# Designing an antibody Fv against the ATP synthase epsilon chain

The binder covers a patch of strands and loops on the ATP synthase epsilon chain of Coxiella burnetii. Leucines and a methionine form its hydrophobic middle, exposed backbone offers hydrogen bonds, and charged residues line the rim, with a helix alongside. All structures and outcomes here are computed predictions, and none has been measured.

Target: MAKTMQLEIVSAEAAIFSGKVEMIVVTGGMGELGIYPGHRQLLTSLKPGQIKAILEGGKEEVFYMSGGMLEVQPEIVTILADTALRAVDLDEAAAISAKEEAERRLAKQKAGIEYSKAMTELAEAAAQLRAIQMLRKSAKKH

Starting Fv: VH: QVQLVQSGAEVKKPGASVKVSCKAFGYTFTKYLIHWVRQAPGQGLEWVGWIFPGRNMKNYAQKFQGRVTMTRDTSISTAYMELSRLRSDDTAVYYCARSKISNGAMDIWGQGTMVTVSS VL: DIQMTQSPSSVSASVGDRVTIACRASESVDDFLNWYQQRPGKAPQLLIYAASTLHSGVPSRFSGSGSGTDFTLTINSLQPEDFATYYCQQSLIMPLTFGGGTKLEIK

Numbering runs sequentially along each chain. Binder residues are marked heavy or light, and all others belong to the target. At the start, the heavy loops cover A12, M69, L80 and D82, while the light loops follow L43 through K47. Each variant is built on, and compared with, the working design, the best so far.

1. Heavy F52Y + heavy N56G changes two CDR-H2 residues. The phenylalanine rests against A12 and L80, while the asparagine has no lasting contact. Think of the pair as a probable downgrade to predicted binding. The tyrosine keeps both neighbors and hydrogen-bonds to the A12 backbone, so the contacts do not explain the loss.

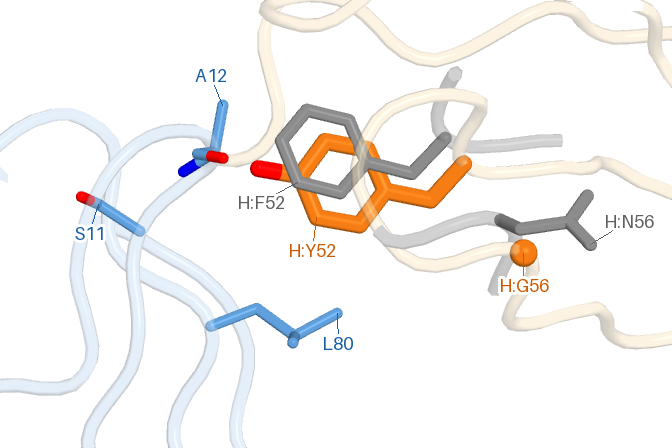
Heavy F52Y + heavy N56G beside target S11, A12 and L80, with old side chains gray, new ones orange and target residues blue. Throughout, dashed lines are the polar contacts of just the one model drawn; the text goes by what most predictions agree on, which may be fewer bonds.

2. Heavy I101L + light S91L alters both CDR3 loops. The isoleucine touches G68, L80 and D82, with a backbone hydrogen bond to D82, and the serine's backbone bonds to S45. For modelled binding, the pair is beneficial, and it enters the working design. In a shifted pose, heavy L101 adds A81 and pairs backbones with M69, while light L91 engages T44. Broader hydrophobic packing may help, though neither mutation is isolated.

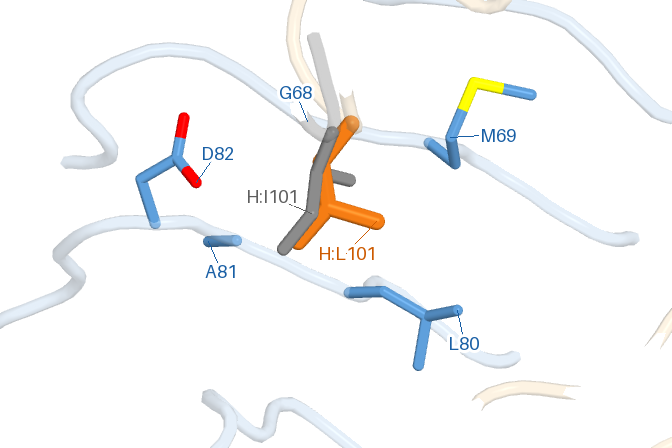
Heavy I101L among target G68, M69, L80, A81 and D82.

3. Heavy M57K + heavy L101I replaces a CDR-H2 methionine lying against V10 and T78, and the leucine paired with M69. Predicted affinity probably goes down. The pose moves, the lysine meets L80, and the isoleucine's backbone bonds to D82. A charge on this largely nonpolar patch may be costly.

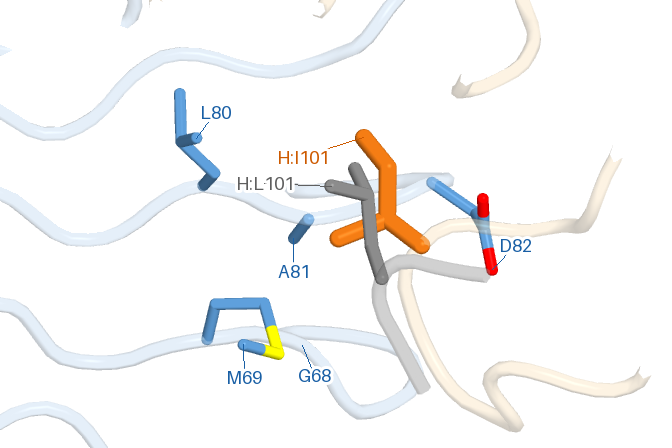
Heavy L101I with target M69, L80 and D82.

4. Light E27D + light F32V shortens two CDR-L1 side chains. The glutamate forms a salt bridge with R40, and the phenylalanine grazes M30, T44 and S45. Think of this as a large downgrade to computed binding. The salt bridge disappears, and the valine only brushes S45. Both replacements probably lack the reach of the originals.

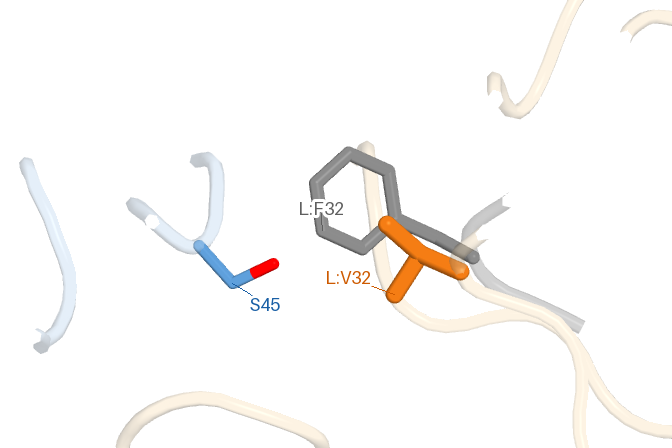
Light F32V near target S45, with the old binder overlaid on the new pose.

5. Light L91S + light L96F replaces CDR-L3 leucines that touch T44 and L43, respectively. For binding, the pair is predicted to be detrimental. The serine's backbone bonds to S45, the phenylalanine meets M69, and heavy W47 and heavy W50 leave L43 as the pose shifts. Losing nonpolar cover around L43 and T44 may contribute.

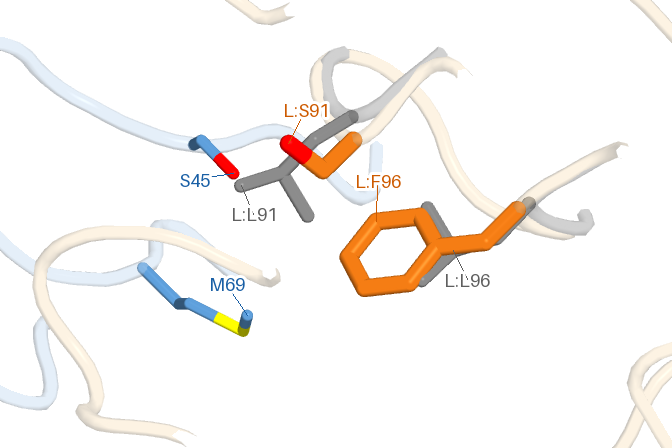
Light L91S + light L96F near target S45 and M69, with the old binder overlaid on the new pose.

6. Heavy F52L + heavy L101I changes the ring against S11, A12 and L80, and the leucine paired with M69. Expected affinity probably goes down. Heavy L52 keeps A12 and L80 but loses S11, while heavy I101 gives up G68 and M69 in a shifted pose. A flat ring may fit beside A12 better than a branched chain.

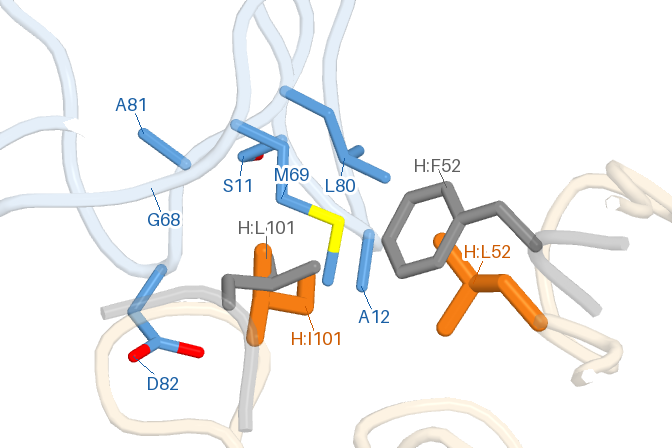
Heavy F52L + heavy L101I with target A12, M69, L80 and D82.

7. Heavy S102T + light I93Q alters a CDR-H3 serine that skims S45, L46, G67, G68 and D82, and a CDR-L3 isoleucine resting on R40. Think of this as a large downgrade to predicted binding. No reliable pose emerges, so new contacts cannot be read. Threonine's extra methyl might crowd the target's glycines, but the glutamine could equally be responsible.

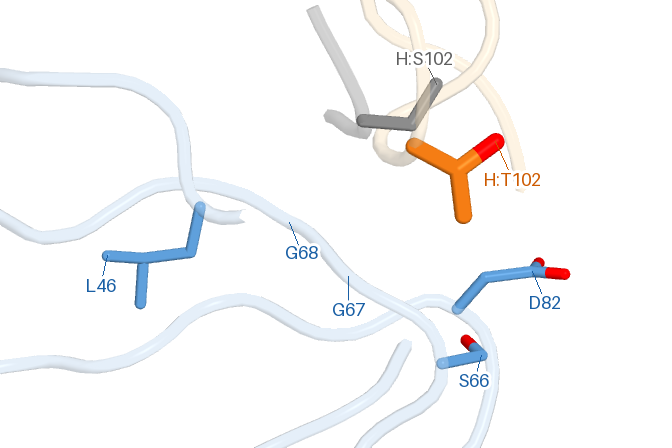
Heavy S102T near target L46, S66, G67, G68 and D82.

8. Heavy T30W + heavy L101H changes a CDR-H1 threonine just touching A12, and the leucine against M69 and L80. For modelled binding, the pair is strongly detrimental. The tryptophan meets A12 and E13, while the histidine bonds to D82 but loses M69 and A81 as the pose moves. A polar ring may suit this hydrophobic spot poorly, despite its hydrogen bonds.

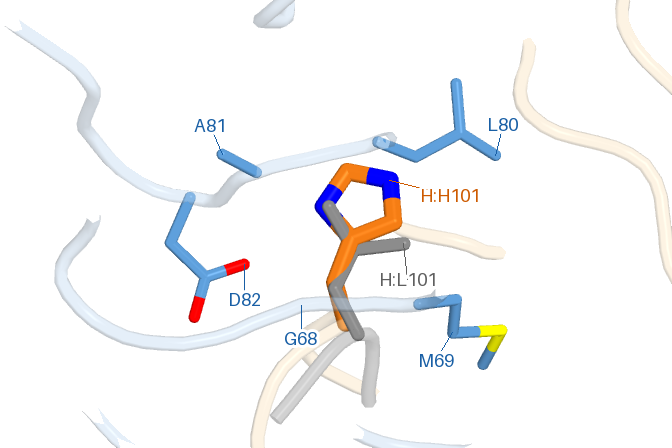
Heavy L101H among target G68, M69, L80 and D82.

9. Heavy M57F + light M94A replaces two methionines. The heavy one touches V10 and T78, while the light one, in CDR-L3, lies along Q41, L42, L43 and E71. Computed affinity goes down. The binder shifts and the phenylalanine adds L80, but the alanine holds only L43. Losing the long side chain plausibly outweighs anything the ring adds.

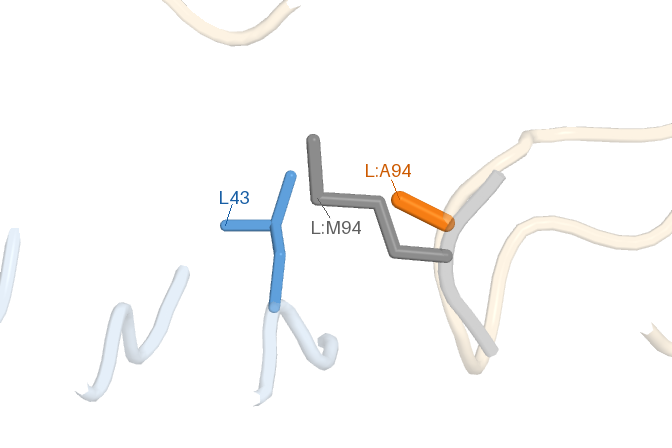
Light M94A beside target L43, with the old binder overlaid on the new pose.

10. Heavy L101I + light T53K changes the leucine paired with M69, and a CDR-L2 threonine that currently has no stable contact. Think of this as an upgrade to predicted binding, and both mutations are carried forward. In a shifted pose, the isoleucine's backbone bonds to D82, and the lysine lies against S116 and hydrogen-bonds to T120. Lysine's reach to the helix is the likelier cause, since heavy L101I accompanies probable losses in variants 3 and 6.

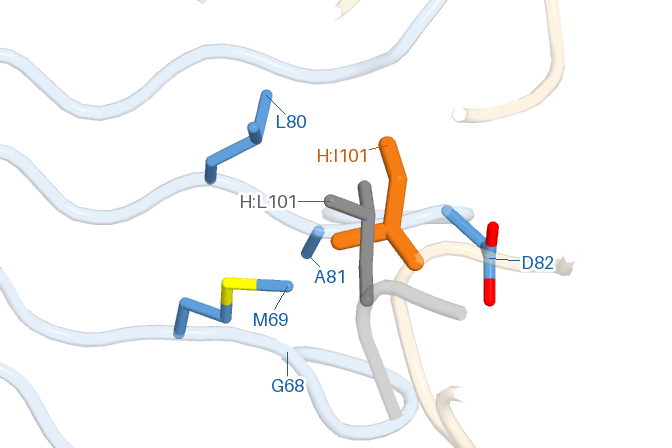
Heavy L101I beside target G68, M69, L80, A81 and D82.

11. Light L92Y + light M94F puts rings into CDR-L3. The leucine's backbone bonds to T44 and S45, while the methionine pairs backbones with L43 and touches M69. For expected binding, the pair is neutral, and the working design stays. Both new residues keep those contacts, probably because backbone bonds depend little on the side chain.

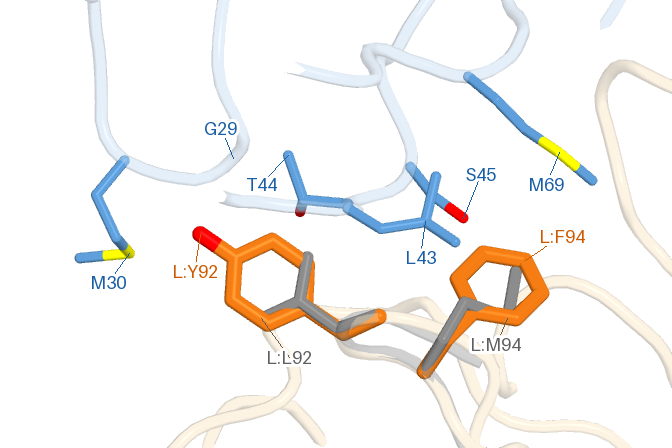
Light L92Y + light M94F with target M30, L43, T44, S45 and M69.

12. Heavy F52N + light F32E makes two phenylalanines polar. The heavy one covers A12 and L80, and the light one now covers S45, L46 and K47. Predicted affinity falls steeply. No trustworthy pose results, so there is no evidence of a glutamate bridge to K47. Removing aromatic packing from both chains is a likely cause.

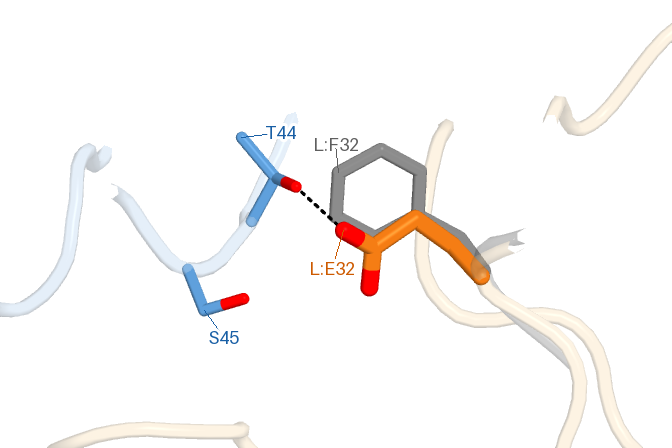
Light F32E near target T44 and S45, with the old binder overlaid on the new pose.

13. Heavy I101L + light H55K changes the isoleucine against L80, A81 and D82, and a CDR-L2 histidine grazing I113. Think of this as neutral for modelled binding, so neither mutation is kept. The pose shifts and the leucine again pairs with M69, while the lysine finds no lasting partner. Leucine and isoleucine seem to support different but comparable arrangements.

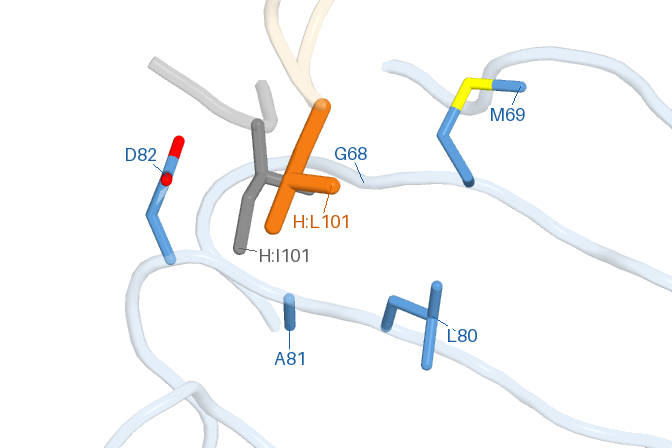
Heavy I101L with target M69, L80, A81 and D82.

14. Heavy F52L + light F32W revisits the rings over A12 and L80 and over S45 through K47. For computed binding, the pair is detrimental. Both replacements keep their neighbors, but light K53 loses its bond to T120 and light D30 leaves G29. The altered shapes may disturb the fit elsewhere.

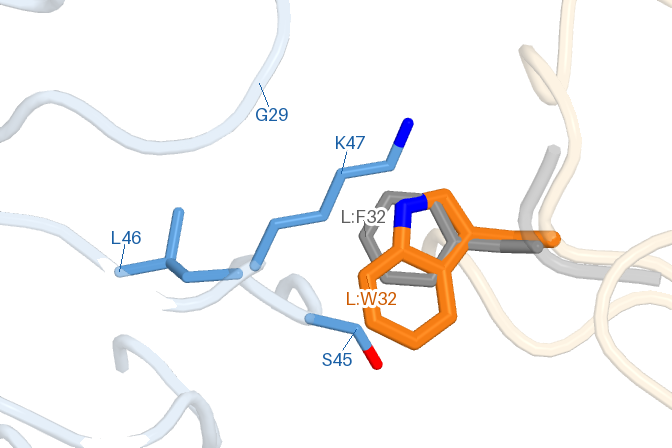
Light F32W beside target G29, S45, L46 and K47.

15. Heavy G104Q + light L92Y changes a CDR-H3 glycine without stable contacts, and the leucine whose backbone bonds to T44 and S45. Predicted affinity goes up, and both mutations join the working design. The glutamine hydrogen-bonds to S45 and touches M69, while the tyrosine keeps the backbone bonds and adds M30. Light L92Y also appears in neutral variant 11, which hints that the glutamine helps by filling unused space, but does not isolate it.

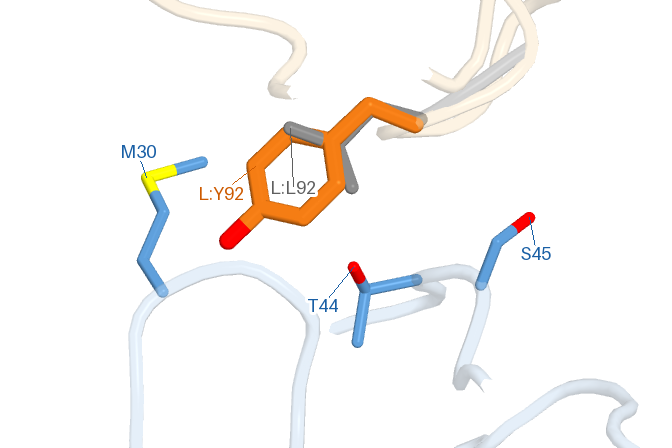
Light L92Y beside target M30, T44 and S45.

Variant 15 is the best design overall, with far better predicted binding than the start. It carries heavy G104Q + light T53K + light S91L + light L92Y, and heavy position 101 is back to isoleucine.

Final Fv: VH: QVQLVQSGAEVKKPGASVKVSCKAFGYTFTKYLIHWVRQAPGQGLEWVGWIFPGRNMKNYAQKFQGRVTMTRDTSISTAYMELSRLRSDDTAVYYCARSKISNQAMDIWGQGTMVTVSS VL: DIQMTQSPSSVSASVGDRVTIACRASESVDDFLNWYQQRPGKAPQLLIYAASKLHSGVPSRFSGSGSGTDFTLTINSLQPEDFATYYCQQLYIMPLTFGGGTKLEIK

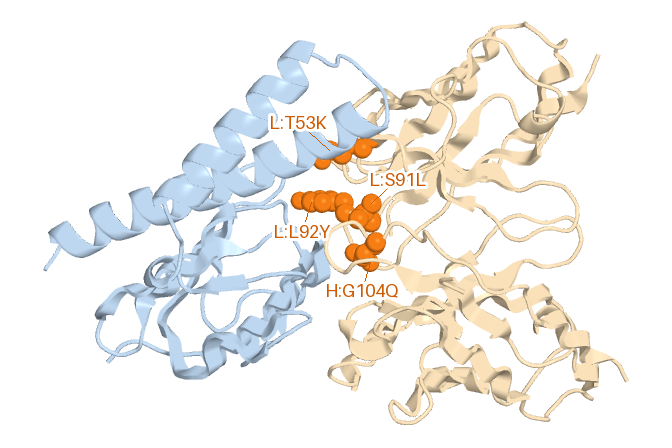
The final complex, with the target pale blue, the binder pale orange and side chains that differ from the start as orange spheres.

The predictions favor a binder that combines backbone hydrogen bonds with close nonpolar packing. Light positions 91, 92 and 94 hold the L43 to S45 strand through their backbones, with leucine favored at the first and large hydrophobic or aromatic residues accepted at the other two. Heavy position 101 suits isoleucine or leucine against L80, and heavy S102 bonds to D82. Phenylalanine is preferred at heavy 52 and light 32, and methionine at heavy 57. Long polar side chains appear useful at heavy 104, reaching S45, and at light 53, reaching T120. At the rim, heavy K31 forms a salt bridge with E13, as do light D30 and light D31 with K47.

The predictions discourage replacing either phenylalanine, or placing histidine at heavy 101, threonine at heavy 102 or alanine at light 94. Because every mutation comes with a partner, each of these single-position preferences remains an inference.